User: A methionine sits on a strand of the target site, near two arginines and a loop holding three more methionines. The target is a META domain-containing protein from Arthrobacter.

Target sequence: MRTRFTFLALALLLGAAACAADPGGSGSPASPDDSGSGGPSPSSSAAGSAAGTWGNPENTREPSLELHEDGRLTGTDGCNRLMGQWALEEGKVIFKEVAMTMMACPDVDQWLASAVSAVPAADTLLVYDGAGNEIGTLTR

Starting minibinder: QNYTKEEVKKMSDEYYEKYVKKNPKYEKNFEKIYYFFEKAVKEEDEKLLQELAEFFLESIKQHQ

Co-folded model of the target and the binder:
Amino acid sequence: MRTRFTFLALALLLGAAACAADPGGSGSPASPDDSGSGGPSPSSSAAGSAAGTWGNPENTREPSLELHEDGRLTGTDGCNRLMGQWALEEGKVIFKEVAMTMMACPDVDQWLASAVSAVPAADTLLVYDGAGNEIGTLTR
Amino acid sequence: QNYTKEEVKKMSDEYYEKYVKKNPKYEKNFEKIYYFFEKAVKEEDEKLLQELAEFFLESIKQHQ
């Protein structure tokens, strides 16, 4: 049955360059492209640990996200409730179909409302907008 | 309090009439919210349905 995946990877060959760049031991020098060598790599661990709670949801005046293991996202930007989806793509969290309530809170910096992607780095989630600017961080 | 899908649909309609219909810039946000409502109904996702109910109730309550 390998040919099915190989031929879908033909469409994915565009993405199969990704297959060749996967953990394999080339391309990404950061770790475990020597990964056949090192056991669990930090990149893999970071990717595997993106799910969970970022920020403190008990304080609804501060931003927080819950990245559910089923791909759902819930949270707040400190003013509006957020709900949407997320996926892990090449070590990055990609936010998808994020909707929010539409309240005005003049005393709240709602920077999380602009989030398009994020990168987990240890206990910190670095959050980016659609222009690639780092717009804030959440800690766990 | 658990809300039925029919009750959440009514909340969704009220949200649309109150906030979206008069403000076309909110149409795209509403499409995303409604997508989650349809998903919750289709997949029988009770937790998502209740999250949507709370979402709509909070939005309606905060108008004034």

Advisor: Every structure and binding outcome here comes from a prediction model, not from an experiment. That methionine is the target's M83. Residues numbered up to 64 belong to the binder, and higher numbers to the target. Each variant is compared with the reference, the best design so far.

User: I'm thinking about L52V with H63Y for the binder. Worth it?

Advisor: Probably, yes: a gain in binding is predicted. The starting design has no reliable placement, whereas this variant settles with V52, on helix 3, grazing the target's M83. Y63 makes no lasting contact. Neither swap can be credited alone, and both enter the reference.

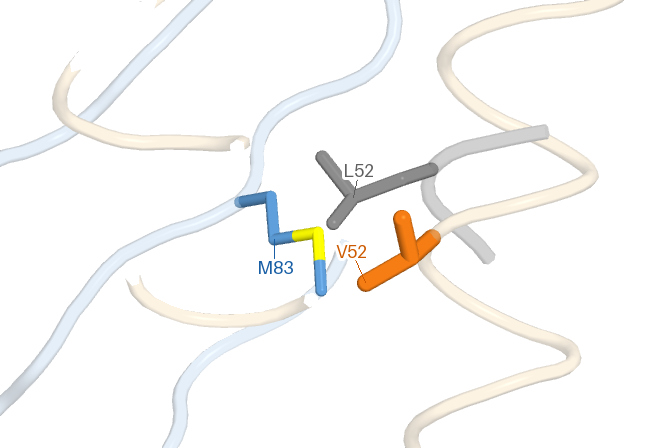
L52V beside the target's M83, with the old side chain gray, the new one orange and target residues blue. Each close-up shows one of several predicted models, with close polar atoms joined by dashes; the description keeps to bonds found in a majority of the models.

User: Up, down or flat: how do K47R, E54K and F55K affect binding?

Advisor: Sharply down, in the prediction, with no dependable placement left. In the reference, K47 skims the target's R72, E54 forms a salt bridge with R81, and F55 lies against R81, M83 and A99 through T101. Lysines at 54 and 55 plausibly repel R81 and put charge on a largely nonpolar patch.

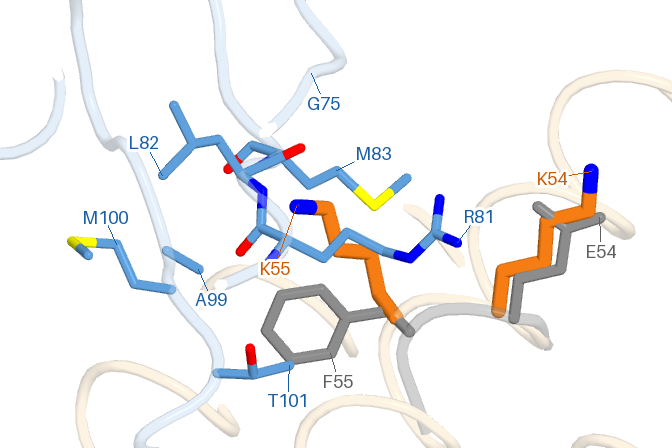
F55K and E54K laid onto the earlier pose, near the target's R81, M83 and A99 through T101.

User: Do F36W, F55D and E58H compromise recognition of the target?

Advisor: Yes, predicted recognition suffers badly, and the model cannot place the binder with confidence. F36, on helix 2, covers the target's R72 and M83 through Q85, where tryptophan may be too bulky. The other swaps remove the F55 ring and E58's salt bridge to R81, so the blame cannot be assigned.

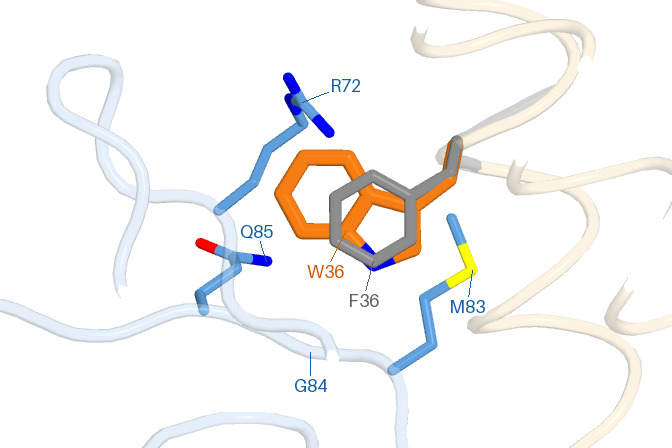
F36W laid onto the earlier pose, by the target's R72, M83, G84 and Q85.

User: Is E51D worth making?

Advisor: Not for binding; little change is expected. Both acids form a salt bridge with the target's R72 and touch T74, and aspartate adds a contact with M83. Keeping the charge seems to suffice here. The reference retains E51.

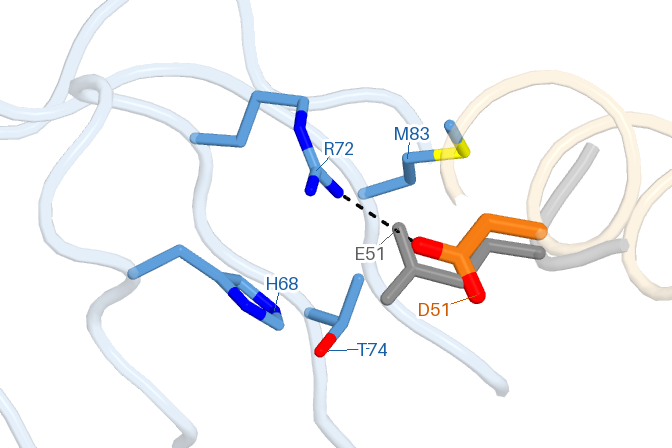
E51D among the target's H68, R72, T74 and M83.

User: Which way does binding go with I33A, E51D and Y63H together?

Advisor: Up, by a large predicted margin. On helix 2, I33 presses against the target's M83 and A99, while A33 only brushes them. D51 keeps the R72 salt bridge, and position 63 still has no steady partner. New contacts join F36 to E97, K47 to R72 and E58 to T101. Those from N29 to A99 and K32 to E97 go, as does an unfavorable approach of D45 to the target's D70.

Since E51D alone is neutral, a reasonable inference is that the small alanine lets the helices seat better, though I33A is not isolated. This becomes the reference.

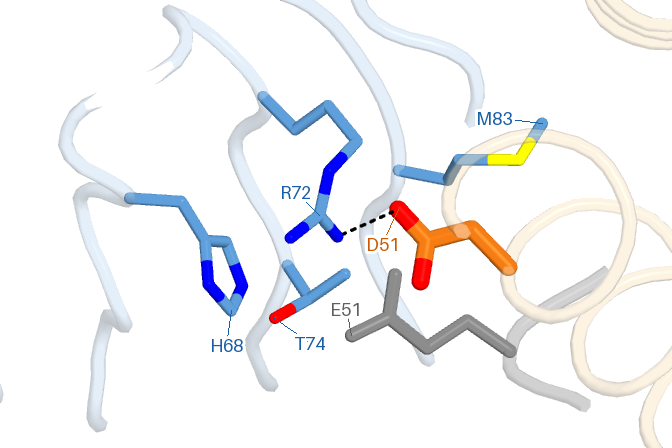
E51D in this variant, with the target's H68, R72, T74 and M83.

User: Does Y26S weaken recognition?

Advisor: No, predicted recognition is essentially unaffected. Y26, on helix 2, rests on the target's M102, which serine scarcely reaches. N29 gains a contact with M100, while D51 leaves M83 and Q62 loses a hydrogen bond to N80. The ring appears dispensable, but the reference keeps it.

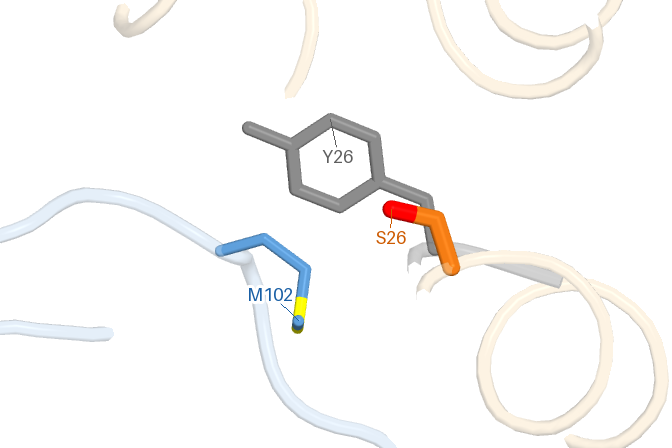
Y26S by the target's M102, with the old binder laid onto the new pose.

User: Would A33M, K39L and E54H pay off?

Advisor: Probably not; binding is predicted to fall steeply. M33 just grazes the target's A99, and L39 and H54 give up light contacts with Q85 and R81. Despite gains at N29 and F55, F36 leaves E97, K47 leaves R72 and D51 leaves T74. A longer side chain at 33 may disturb the seating, and losing the acid near R81 may add to that.

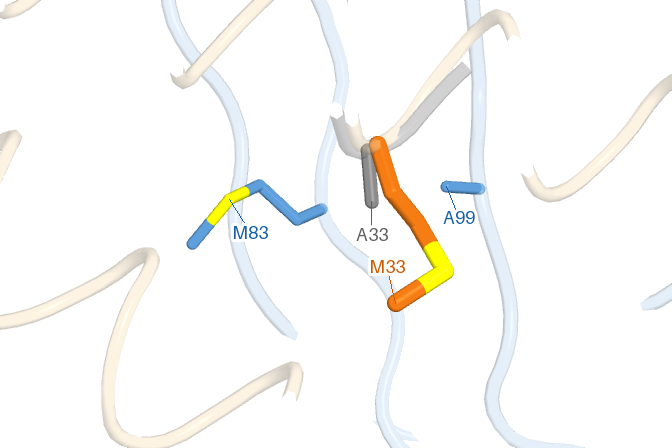
A33M next to the target's M83 and A99.

User: Up, down or flat for L48Q with V52I?

Advisor: Far down, as modelled. These helix 3 positions keep their partners, 48 the target's R72 and 52 its M83. Q62 gains a hydrogen bond to the M102 backbone, while N29 loses M102 and D51 loses M83. The contacts do not explain so large a drop, though glutamine may suit the nonpolar stem of R72 less well than leucine does.

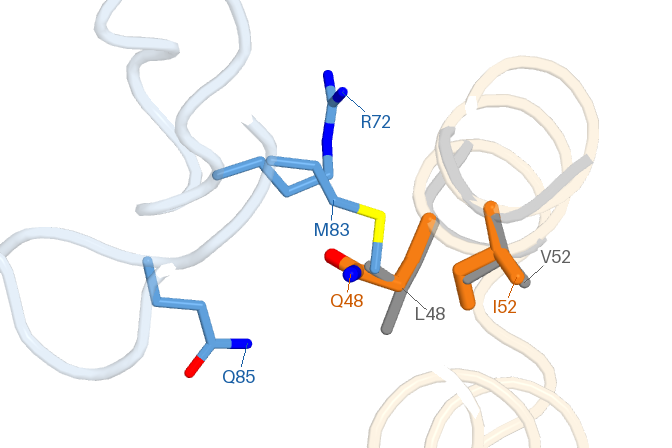
L48Q and V52I with the target's R72, M83 and Q85.

User: Is recognition harmed by K25R?

Advisor: No, it is predicted to stay about level. Either long, positive side chain on helix 2 merely skims the target's M102, and N29 picks up M100. The reference stays.

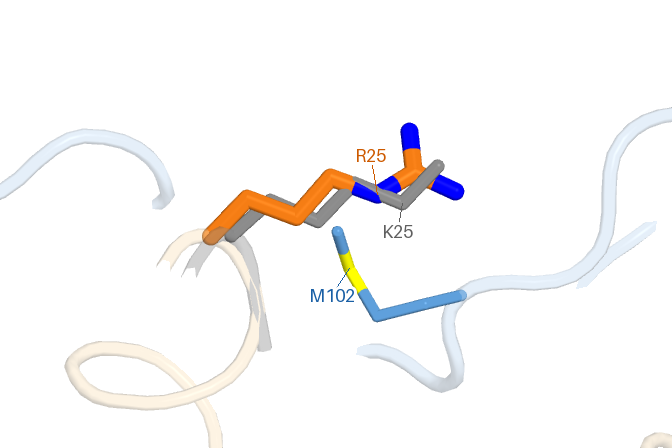
K25R near the target's M102, with the old binder laid onto the new pose.

User: How about K25N, A33E and D51N? Worth it?

Advisor: Probably not. A large loss of binding is predicted, with no trustworthy placement. K25 has only a faint contact to lose, but E33 brings charge toward the target's nonpolar M83 and A99, and neutral N51 cannot form a salt bridge with R72. Either could be costly.

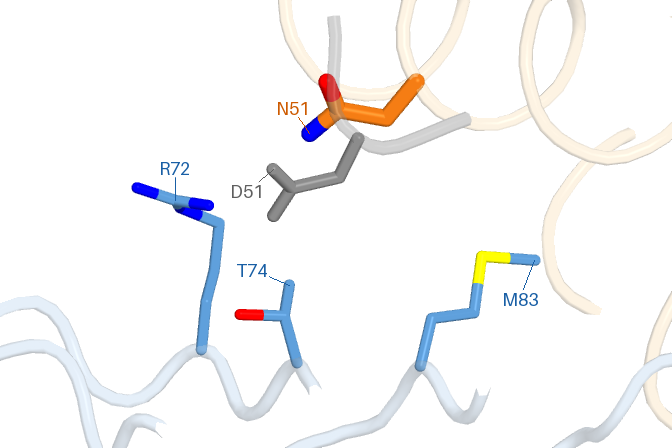
D51N with the target's R72, T74 and M83.

User: What direction do K32Y, A33R and K47N take binding?

Advisor: Steeply down, by prediction, again without a reliable placement. K32, on helix 2, lies along the target's A99 and hydrogen-bonds to the V98 backbone, a bond tyrosine may not reproduce. R33 puts bulk and charge beside M83. N47 removes a positive charge near R72, but any relief is not enough.

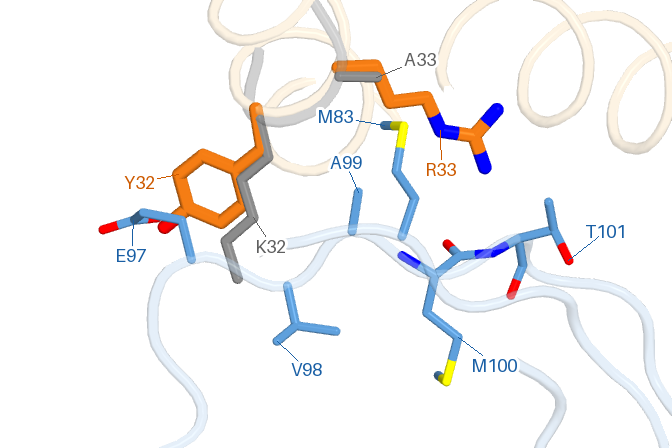
K32Y and A33R laid onto the earlier pose, by the target's M83 and E97 through T101.

User: Do A33L, F36T and L48E compromise recognition?

Advisor: Yes, predicted recognition declines, and the binder shifts. L33 makes fuller contact with the target's M83 and A99, and E48 still touches R72. T36, however, trades the ring's broad coverage of M83, G84, Q85 and E97 for a hydrogen bond to Q85. N29 and K32 gain contacts along the loop, while K47 loses R72 and D51 loses T74 and M83. Filling space at 33 apparently does not make up for these losses.

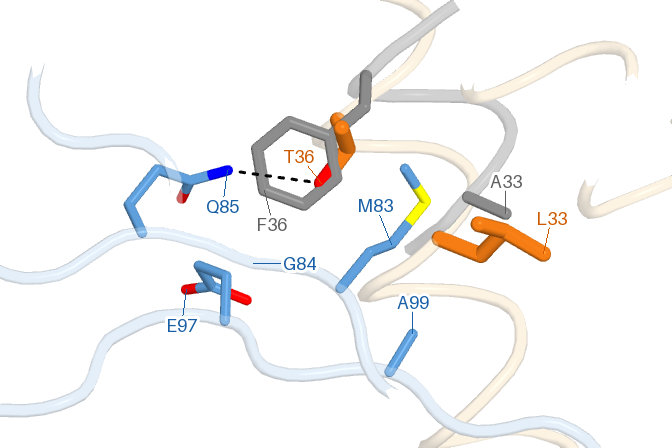
F36T and A33L with the target's M83, G84, Q85, E97 and A99.

User: Is there anything to gain from Y19L?

Advisor: Probably, yes; binding is predicted to improve. Position 19 is on helix 1, and neither residue holds a contact with the target. N29 moves from M102 to M100, and Q62 loses its hydrogen bond to N80. These changes do not explain the gain, which may arise from packing within the binder. L19 joins the reference.

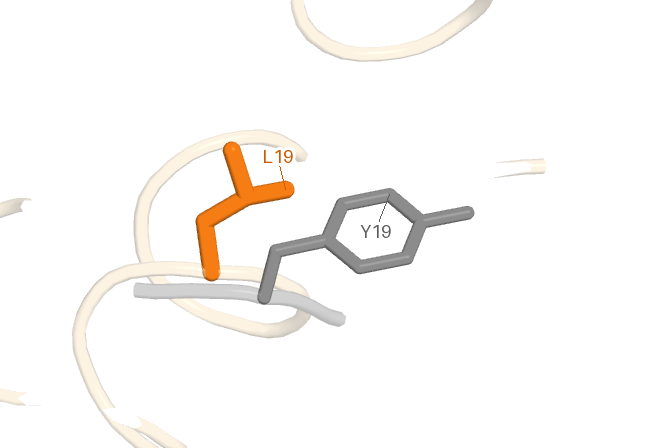
Y19L, with no target residue close enough to be drawn.

User: Up, down or flat with F55N?

Advisor: Down, the model predicts. Phenylalanine spans the target's M83, A99, M100 and T101, while asparagine keeps only M83. N29 returns from M100 to M102 and K39 gains Q85, but K32 loses its bond to V98 and D51 loses T74. This lone swap suggests the patch needs a broad hydrophobic side chain, consistent with the lysine and aspartate variants.

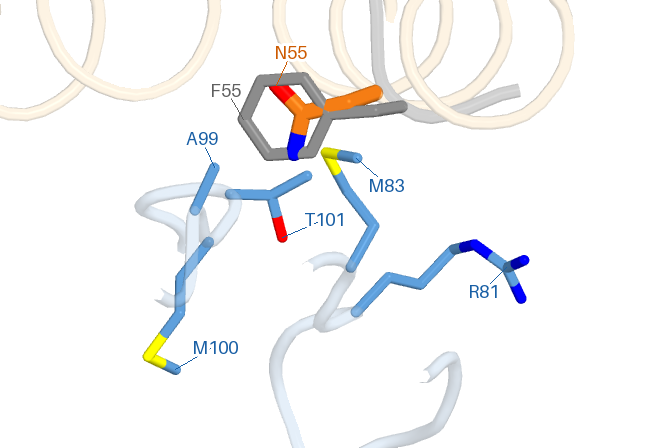
F55N facing the target's R81, M83, A99, M100 and T101.

User: Does recognition suffer with L48V, D51E and Q62E?

Advisor: Yes, severely, according to the prediction. V48 and E51 still meet the target's R72, salt bridge included, though E51 misses M83. Near the end of helix 3, Q62 hydrogen-bonds to T101 and touches M103; glutamate keeps only M103. E58 also leaves T101 and pairs with R81. Losing hold of T101 may matter, as may shortening L48.

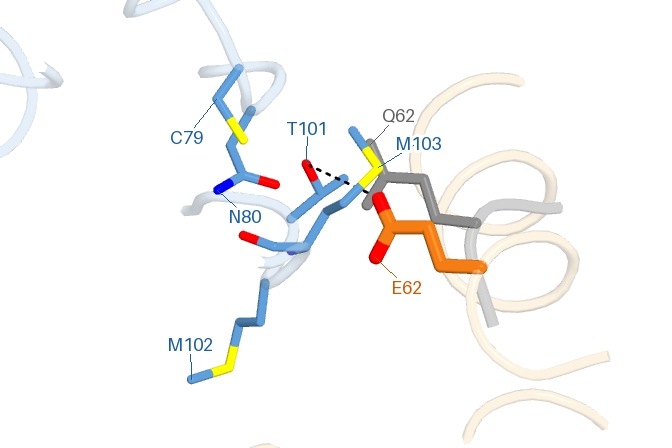
Q62E near the target's N80, T101, M102 and M103.

User: I'm considering Y26Q with E54Q. Worth it?

Advisor: Probably not, as much weaker binding is expected. Q26 still rests on the target's M102, and Q54 still skims R81. K25 loses M102 and N29 loses M100, while E58 gains a salt bridge to R81. Serine's tolerance at 26 casts suspicion on the lost charge at 54, but the contacts do not settle it.

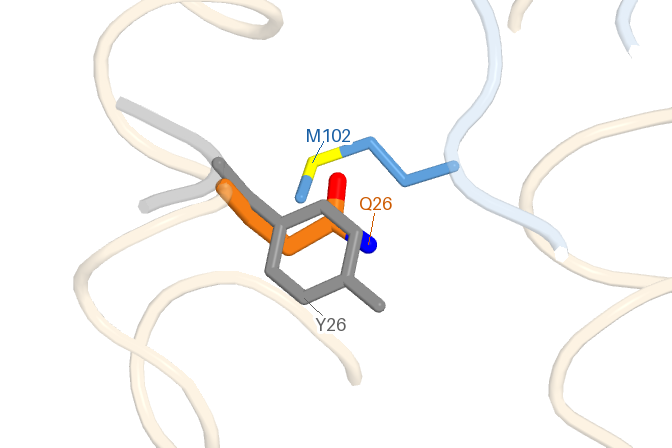
Y26Q against the target's M102.

User: And F36L, E44K and F56L: up, down or flat?

Advisor: Up, in the prediction. The binder shifts, with L36 covering the same target residues as phenylalanine: M83, G84, Q85 and E97. N29 gains A99, and K32 and Y35 gain E97, while D51 loses T74. Neither position 44, in a loop, nor 56, on helix 3, holds a target contact before or after. Leucine may let helix 2 settle along the target's loop, but the three swaps share the credit, and all carry forward.

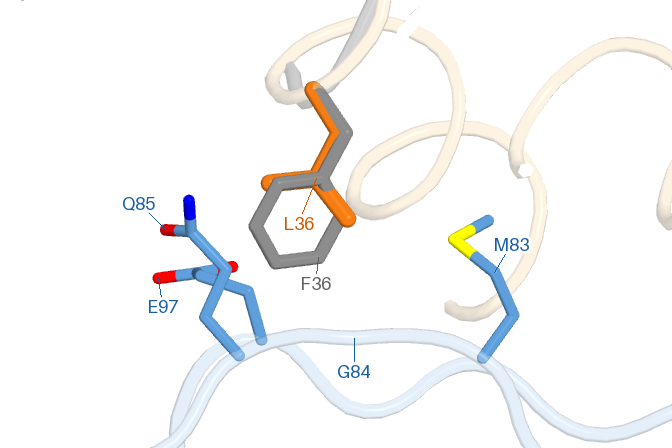
F36L with the target's M83, G84, Q85 and E97, the old binder laid onto the new pose.

User: Which design is best overall?

Advisor: That last variant, with a confidently modelled interface and far better predicted binding than the start. It carries Y19L, I33A, F36L, E44K, E51D, L52V and F56L.

Final sequence: QNYTKEEVKKMSDEYYEKLVKKNPKYEKNFEKAYYLFEKAVKEKDEKLLQDVAEFLLESIKQHQ

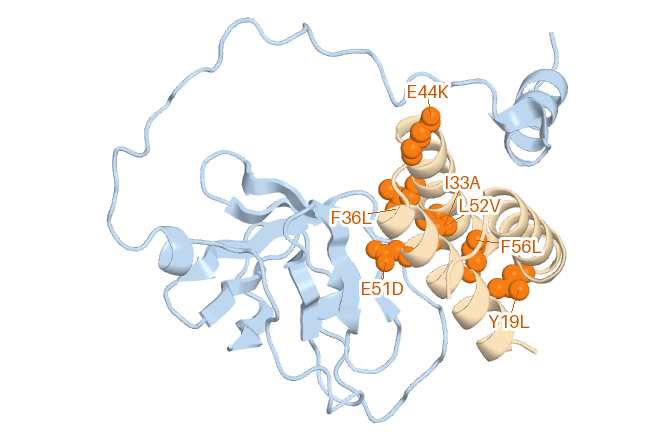
The final complex, with the target pale blue, the binder pale orange and side chains that differ from the start as orange spheres.

User: So what does this target want from a binder?

Advisor: The predictions favor two helices enclosing the target's M83 with hydrophobic side chains: leucine or phenylalanine at binder position 36, valine at 52, and phenylalanine at 55, which also covers A99 through T101. Beside them, they favor a small alanine at 33. The target's R72 is best met by an acid at 51 and leucine at 48.

Along the target's loop, the favored design has N29 and K32 hydrogen-bonding to the backbone, Y35 against E97, and E58 and Q62 holding T101. Positions 25 and 26, by M102, tolerate some change.

The predictions argue against polar or charged residues at 55, bulk or charge at 33, and removing the acids at 51 and 54. Of these cautions, only the one about 55 is backed by a lone swap; the others are inferred from swaps made together.